# Nanobody side-chain replacements against the type II secretion component PulF

A surface that mixes carboxylates with exposed nonpolar groups poses a twofold chemical problem: a binder must cover the nonpolar parts without stripping water from charges it cannot pair. The target, the type II secretory pathway component PulF from Rhodobacterales (possibly one domain of it), presented such a surface across its strands, helices and loops. All structures and binding effects described here were computed, and none should be taken as an experimental result.

Target sequence: MTEEKKPKRPQQVFTLVIEVGRCAGDGLPKGATGAALMCYASGVDEAEAVRETVALLKTADMAPLDVSGYGTLEERLANGDEIDAEERALMQRALAENSVVVAQVTPFYD

Starting nanobody (VHH) sequence: QVQLQESGGGLVQAGGSLRLSCAASGNPSALKAVGWYRQAPGKEREFVAAIFRSGRTRYADSVKGRFTISRDNAKNTVYLQMNSLKPEDTAVYYCASGFPKYWGQGTQVTVSS

Predicted structure:
Amino acid sequence: MTEEKKPKRPQQVFTLVIEVGRCAGDGLPKGATGAALMCYASGVDEAEAVRETVALLKTADMAPLDVSGYGTLEERLANGDEIDAEERALMQRALAENSVVVAQVTPFYD
Amino acid sequence: QVQLQESGGGLVQAGGSLRLSCAASGNPSALKAVGWYRQAPGKEREFVAAIFRSGRTRYADSVKGRFTISRDNAKNTVYLQMNSLKPEDTAVYYCASGFPKYWGQGTQVTVSS
């Protein structure tokens, strides 16, 4: 049984870009000073999607420093983003599992 | 529809300066996290600089101290100020939103010796 009786709101999938720094055990390549992560995160709104993503990254020993929200799948399509089948599938997976998918890691060497 | 358009490229002598612009039309969110990349003929596209929503910046080692990325939210535009240009900086420069696949068309920068 789930916890308290709150009205269920529909989950959506949000696209987020997270800047991370370095922490011991974060799994980022040697020599990198940080990275940008492109994530798809389930949530009822962006604030929830961001909170859950930040919490998950911290439990994975990462150091989130900044979050940029790019909206839902529908908003990205309305803005003219091209979303191919692979990206769409990752977004659907995040939504179906009520989870966060890290789709791309771009390390920095600065 | 979001469109990224780079401008400000051109031909400059070594030691000179250029300022590139990346303008977004449509959704202002396109410029929350913006990267500049460059690609010389026969080479892989490489990271140059990034600016994030908070104003945090990152730079490739090869441009650190010479290039400055900035954002003007009122104009919905990101800039790359390139000083002390070298022939090795010759490339097509692209801006990209959110480090996803969405890219501008590119602007040519040519630095002569």
């Amino acid at each position: 049984m789930t916890e308290e009786k709150k009205p269920k709101r529909p989950q959506q999938v949000f696209t987020l870009v997270i800047e991370v720094g370095r922490c011991a055990g974060d799994g980022l390549p040697k020599g990198a000073t940080g990275a940008a992560l492109m994530c798809y995160a389930s949530g009822v709104d962006e604030a929830e999607a961001v909170r859950e993503t930040v919490a998950l990254l911290k439990t994975a020993d990462m150091a989130p420093l900044d979050v940029s929200g790019y909206g839902t799948l529908e908003e990205r399509l309305a803005n003219g983003d091209e979303i191919d089948a692979e990206e769409r599938a990752l977004m659907q997976r995040a939504l179906a599992e009520n989870s966060v998918v890290v789709a791309q890691v771009t390390p920095f060497y600065d | 529809q979001v469109q990224l358009q780079e401008s400000g490229g051109g031909l400059v002598q070594a030691g000179g300066s250029l300022r590139l612009s990346c303008a977004a039309s449509g959704n202002p969110s396109a410029l929350k996290a913006v990267g500049w990349y460059r690609q010389a003929p026969g080479k892989e596209r490489e990271f140059v600089a990034a600016i994030f929503r908070s104003g945090r910046t990152r730079y490739a080692d090869s441009v650190k101290g010479r290039f400055t990325i900035s954002r003007d939210n009122a104009k919905n535009t990101v800039y790359l100020q390139m000083n002390s240009l070298k022939p090795e900086d010759t490339a097509v420069y692209y801006c990209a939103s959110g480090f996803p696949k969405y890219w501008g068309q590119g602007t040519q920068v040519t630095v002569s010796s």

Residues were numbered sequentially along each chain, without an antibody numbering scheme. Each design was built on and compared with the best one so far, called the template. Target residues are labelled as such, and all others belong to the nanobody.

In the starting model, CDR2 residues F52, R56 and R58 gathered around target E19. CDR1 lay near target Y70, and CDR3 reached target V17, A36 and D84.

## K32Y and G98I

With K32Y in CDR1 and G98I in CDR3, predicted affinity rose sharply, and this design became the template. K32 had hydrogen-bonded to the backbone of target G69. In a shifted pose, Y32 lay against target Y70 and R76 and hydrogen-bonded to target Y70, R76 and D81, as suits a ring with a polar tip. I98 lost the glycine's backbone bond to target Y70 and only grazed target T106 and F108. N27 and P28 met the loop at target G80–E82. This design alone could not separate the two replacements.

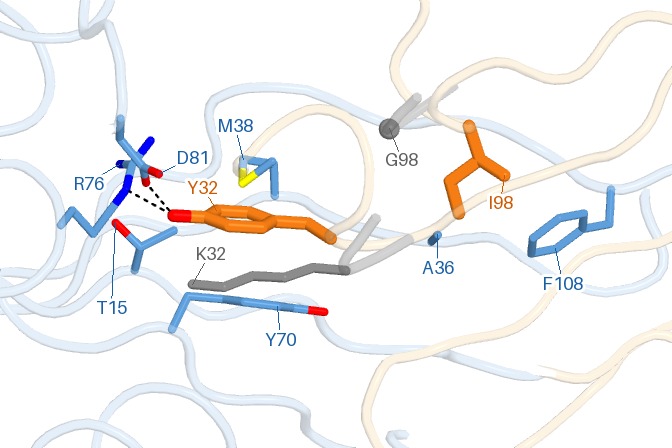
K32Y and G98I near target Y70, R76, D81 and F108, with the old binder laid onto the new pose (old side chains gray, new ones orange, target residues blue). These views use one predicted model apiece and draw its polar contacts as dashes; only those that persist from model to model count as bonds in the text.

## L31R and Y59R

The pairing of L31R in CDR1 with Y59R in CDR2 was disfavored by the calculation and was not kept. L31 had lacked a steady contact, and R31 only skimmed target Y70 and G71. R59 made a backbone hydrogen bond to target D110, which Y59 had merely brushed. Neither arginine formed a salt bridge, and the pose shifted, separating Q1 and N27 from target E82.

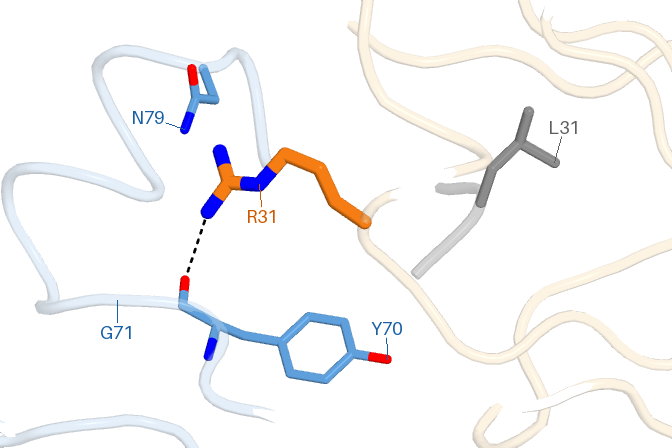
L31R near target Y70, G71 and N79, with the old binder laid onto the new pose.

## N27R and P28L

Introducing N27R and P28L into CDR1 was computed to be strongly unfavorable. N27 had rested against target D81 and hydrogen-bonded to the backbone of target E82, while P28 had touched target G80 and D81. Larger side chains may have crowded this loop, but no reliable pose emerged to show it.

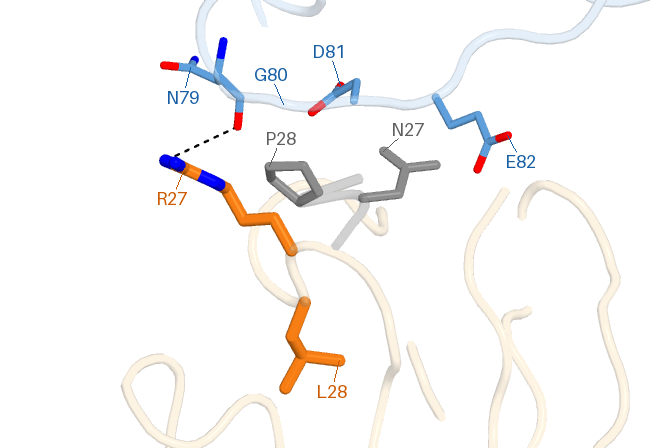
N27R and P28L beside target N79, G80, D81 and E82.

## P100A

The CDR3 replacement P100A was favored by the calculation and entered the template. Neither residue touched the target steadily, although Y32 gained contact with target V17. Removing the proline ring may have let CDR3 settle differently, an indirect effect that the contacts did not establish.

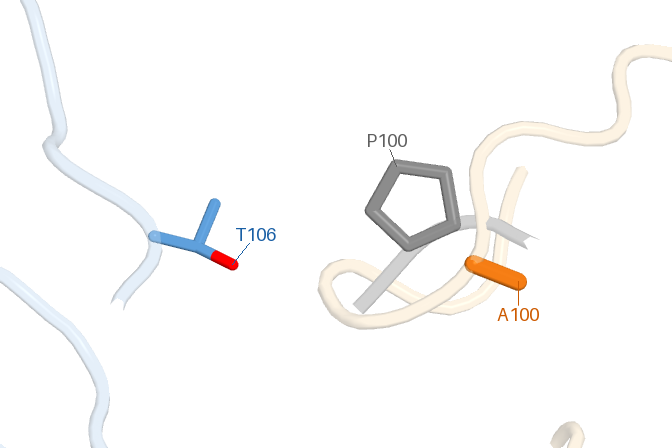
P100A near target T106.

## P28S

P28S, in CDR1, was expected to hurt binding. Proline had sat against target G80, whereas serine only skirted target N79 and D81. S29 gained a backbone bond to target D81, but N27 lost target E82 and A50 lost target F108. The small, polar serine may have supported the loop's arrangement less well.

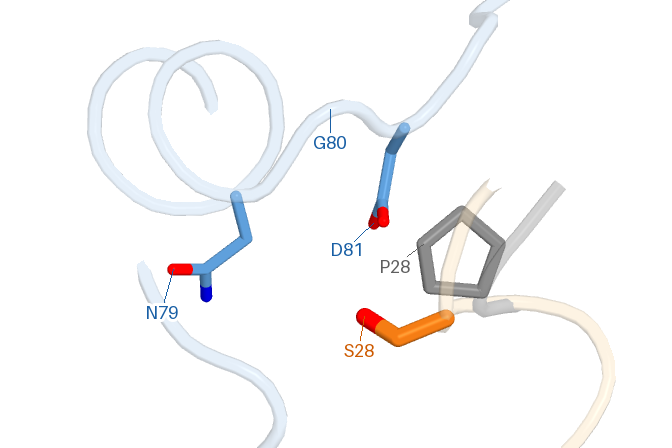
P28S beside target N79, G80 and D81.

## S29N and F52Y

When S29N in CDR1 accompanied F52Y in CDR2, predicted affinity fell steeply, and the complex could not be modelled with confidence. S29 had been marginal, near target R76 and D81, while F52 had covered target V17, E19, A36 and F108. An added hydroxyl could be costly on that largely nonpolar patch, although neither replacement was isolated.

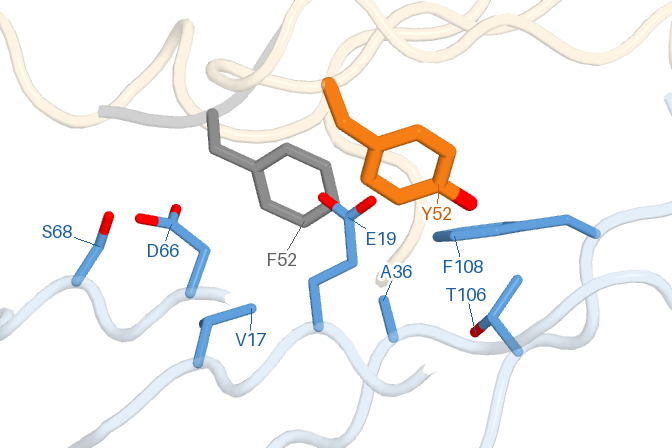
F52Y among target V17, E19, A36 and F108.

## F52D and R56K

The CDR2 pair F52D and R56K was heavily disfavored by the calculation, which gave no dependable pose. Aspartate removed the aromatic cover and brought negative charge toward target E19 and D66. Lysine retained the charge of R56, which had formed a salt bridge with target E19 and lain along target L65 and D66, but lacked its flat guanidinium group. Either could have contributed.

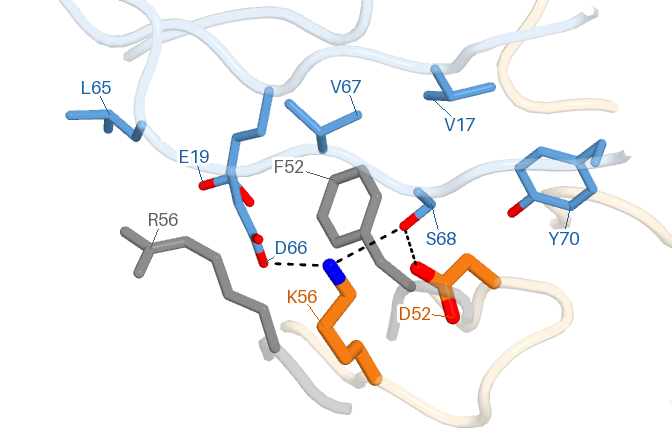
F52D and R56K near target V17, E19, L65 and D66.

## F52K and R58K

Placing F52K and R58K in CDR2 was expected to hurt binding severely, and the pose became uncertain. R58 had bridged target E19 and D110, hydrogen-bonded to target T33 and leaned on target F108, a network that lysine would struggle to reproduce. Positive charge at position 52 might have complemented target E19, but came at the expense of the ring.

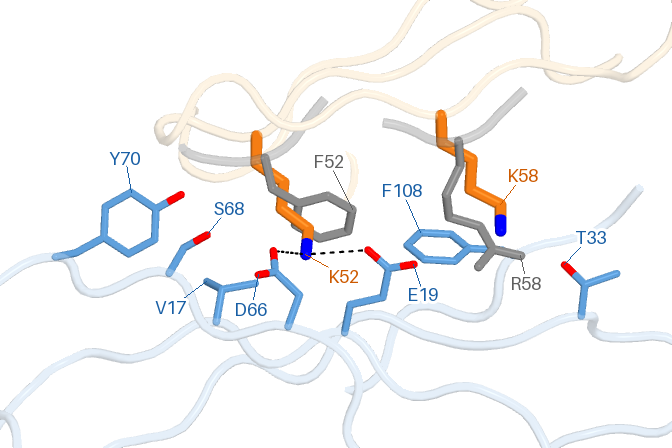
F52K and R58K near target V17, E19, T33 and F108.

## S54Y and R58M

With S54Y and R58M, both in CDR2, predicted affinity dropped greatly and no trustworthy pose remained. S54 had hydrogen-bonded to target D66 and S68, where tyrosine may have been too bulky. Methionine could not replace the salt bridges of R58 to target E19 and D110. The separate costs were unresolved.

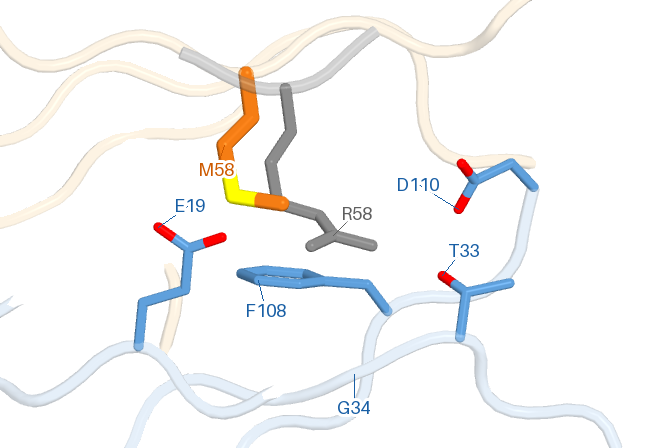
R58M near target E19, T33, F108 and D110.

## S29H

S29H, in CDR1, was computed to be unfavorable. Histidine pressed against target D81, which serine had only grazed, but N27 lost target E82 and P28 lost target G80. The new contact apparently did not repay the disturbance to its neighbors.

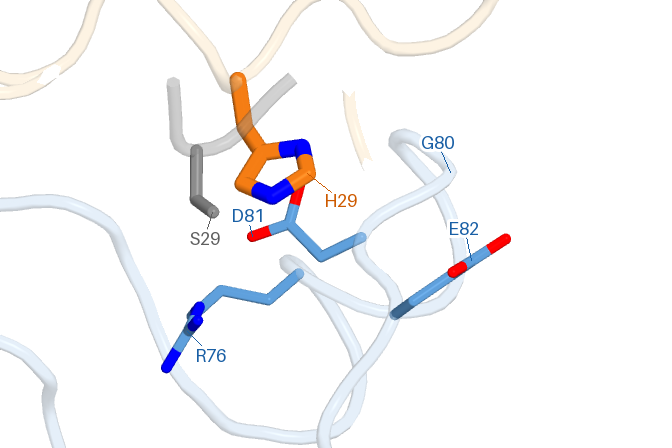
S29H near target R76, G80, D81 and E82.

## P28R

P28R, in CDR1, left predicted affinity essentially unchanged, and the template retained proline. Arginine traded the contact with target G80 for glancing approaches to target N79, G80 and D81, forming no salt bridge. Proline was therefore not indispensable, and the local contacts did not explain why arginine fared better than serine.

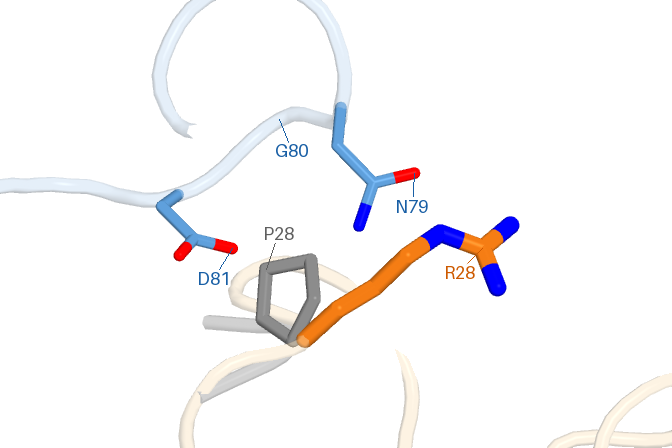
P28R beside target N79, G80 and D81.

## Y32K

The CDR1 reversion Y32K caused a large fall in predicted affinity. Lysine still touched target Y70 but lost the tyrosine's hydrogen bonds and its contacts with target V17, R76 and D81. N27 and P28 also released target E82 and G80. Because I98 remained, this design isolated the value of Y32, probably its combination of a broad ring and a hydroxyl.

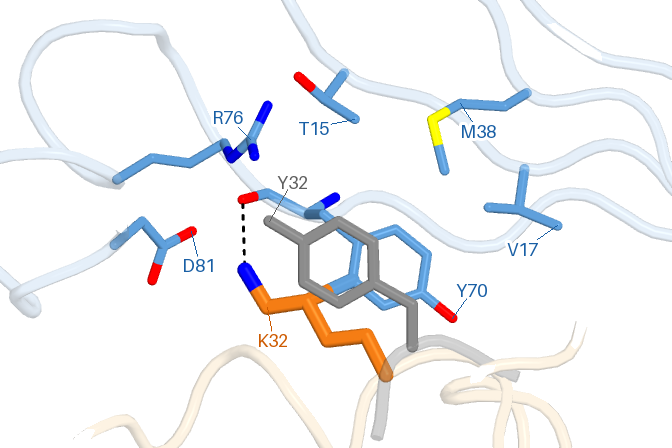
Y32K near target V17, Y70, R76 and D81.

## L31R and Y59R with A100 present

Applied again, L31R and Y59R raised predicted affinity and were both carried forward. Where L31 had made no steady contact, R31 now formed salt bridges with target E46 and E75 and hydrogen-bonded to the backbone of target G69. R59 again bonded through its backbone to target D110. The pose shifted, with V2 meeting target N79 and A33 bonding to target Y70, while N27 and P28 lost target E82 and G80.

Only P100A distinguished this template from the one on which the pair had been disfavored. That change may have permitted a pose in which R31 found acidic partners, although variability in the calculation could also have contributed.

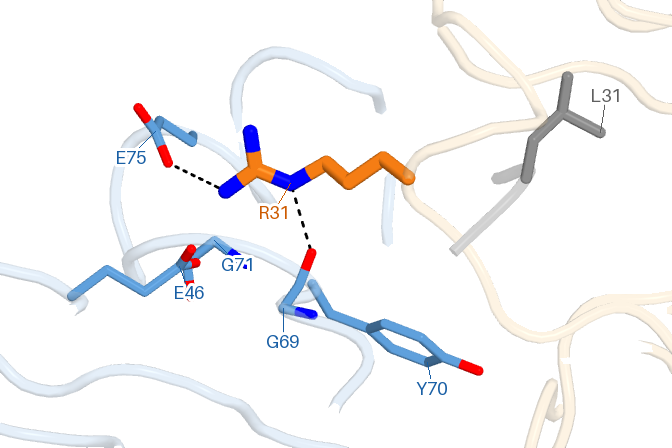
L31R near target E46, G69 and E75, with the old binder laid onto the new pose.

## S29I

S29I, in CDR1, was expected to help binding and joined the template. In this pose, neither serine nor isoleucine contacted the target steadily. N27 gained a hydrogen bond to target N79 and R59 a salt bridge to target D110, while R31 lost its bridge to target E46. Any benefit was presumably indirect, perhaps through loop shape.

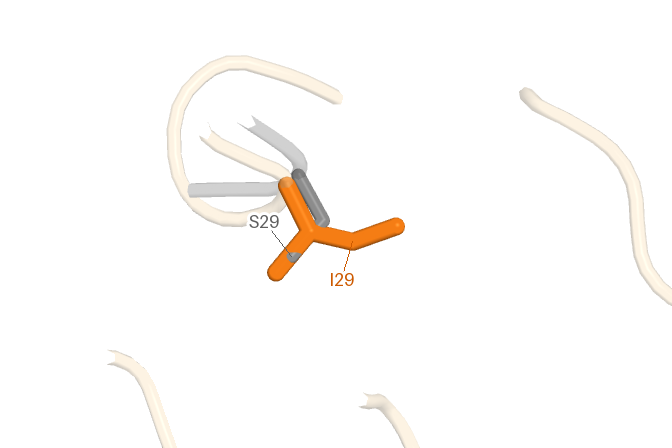
S29I, with no target residue close enough to be drawn.

## R56L and T57A

Together, R56L and T57A in CDR2 were computed to be highly unfavorable. Leucine still touched target E19 but lost the salt bridge and the contact with target L65. Position 57 remained at the fringe of target D110, while N27 and R31 lost their polar links to target N79, G69 and E75. The missing charge was the likelier cause, though it was not tested alone.

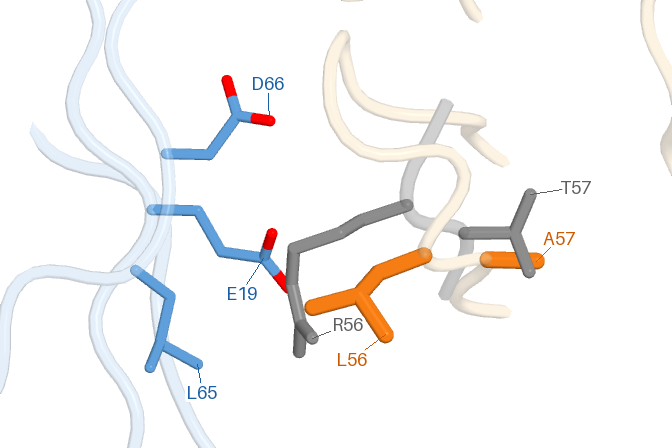
R56L and T57A, with target E19, L65 and D66.

## F52W

F52W, in CDR2, lowered predicted affinity substantially. Tryptophan kept the contacts with target E19, D66 and F108, added target V17, I18 and A36, and hydrogen-bonded to target E19. However, R31, A33 and R53 lost hydrogen bonds to target G69, Y70 and D66, respectively. The larger ring seemed to gain contact by displacing its neighbors, consistent with a site best matched by phenylalanine.

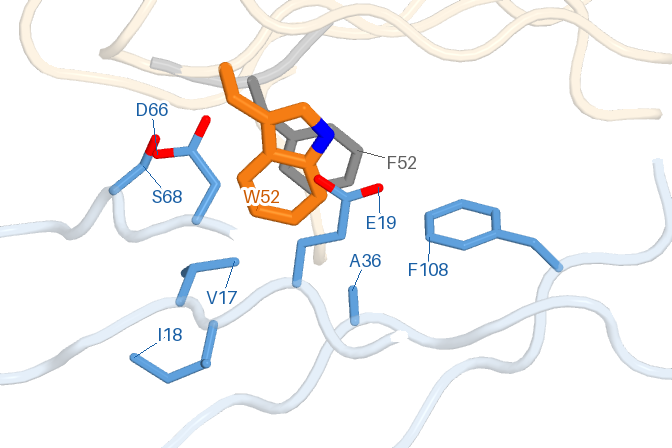
F52W among target V17, I18, E19, A36, D66 and F108.

## N27M and R58G

The combination of N27M in CDR1 and R58G in CDR2 was strongly disfavored by the calculation. Methionine lost the hydrogen bond to target N79, and glycine gave up the arginine's links to target E19, T33 and D110. R59 and D61 gained contact with target Y109, but R31 lost its bonds to target G69 and E75, and Y32 left target Y70. Removal of the arginine network plausibly dominated, although N27M could have contributed.

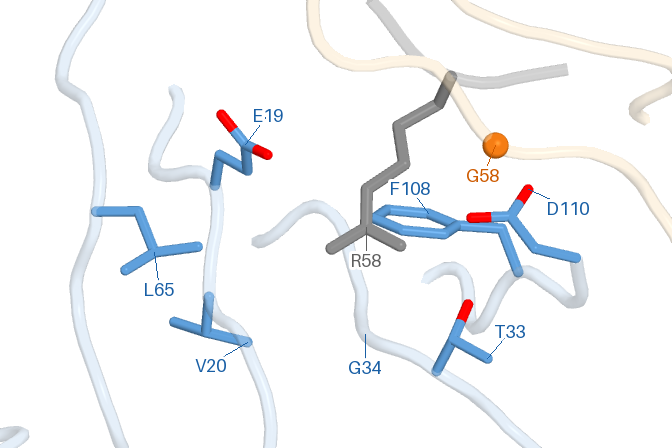
R58G near target E19, T33, F108 and D110.

## R53D

R53D, in CDR2, was expected to hurt binding and was not adopted. Both residues lay against target S68, but the backbone hydrogen bond moved from target D66 to target S68. R53 had formed no salt bridge, so the penalty may have reflected this rearrangement or repulsion from nearby target E46 and D66.

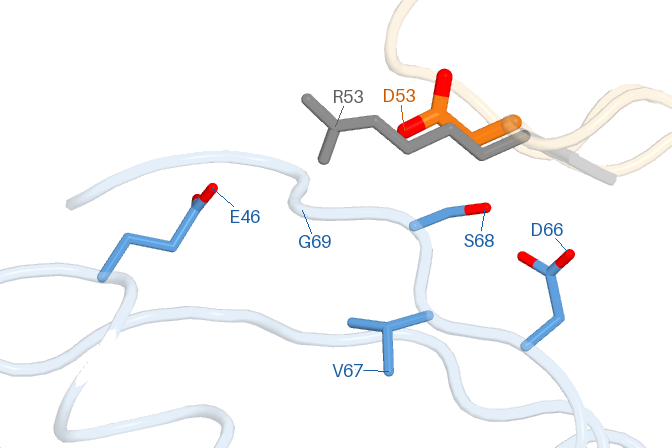
R53D near target E46, D66 and S68.

## The best design and the preferences of the site

The best design carried S29I, L31R, K32Y, Y59R, G98I and P100A. Its predicted affinity was far above that of the starting nanobody, and its interface was modelled with confidence.

Final sequence: QVQLQESGGGLVQAGGSLRLSCAASGNPIARYAVGWYRQAPGKEREFVAAIFRSGRTRRADSVKGRFTISRDNAKNTVYLQMNSLKPEDTAVYYCASIFAKYWGQGTQVTVSS

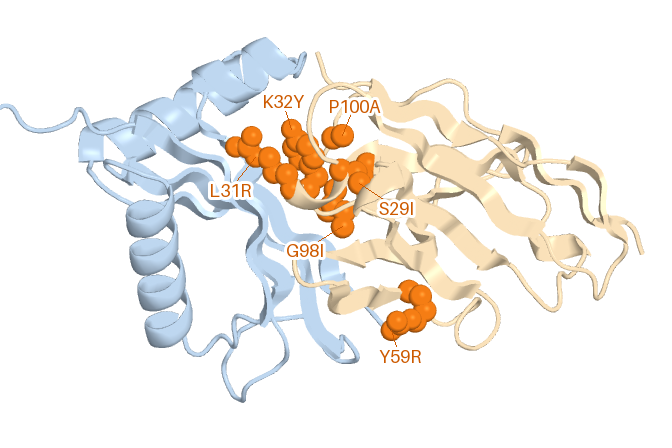
The whole final complex, with the target pale blue, the binder pale orange and side chains that differ from the start shown as orange spheres.

The predictions favored an aromatic core flanked by positive charges with acidic partners. F52 lay against target E19, D66 and F108, and Y32 against target Y70, and single replacements supported both rings. The unvaried F47 and F99 covered target F108 and the patch around target V17 and A36, respectively. Arginines paired with carboxylates: R56 with target E19, R58 with target E19 and D110, R59 with target D110, and R31 with target E75. Evidence for these came from paired replacements, and the benefit of R31 and R59 appeared only on the template containing A100. The small S54 hydrogen-bonded to target D66, and K101 bridged target D84 and E87.

Away from direct contact, the calculation preferred A100 to proline and I29 to serine. It disfavored tryptophan at 52, lysine at 32, aspartate at 53, serine at 28 and histidine at 29, as well as every design that removed F52, R56 or R58. Added contact was not expected to help where it came at the cost of the surrounding hydrogen bonds.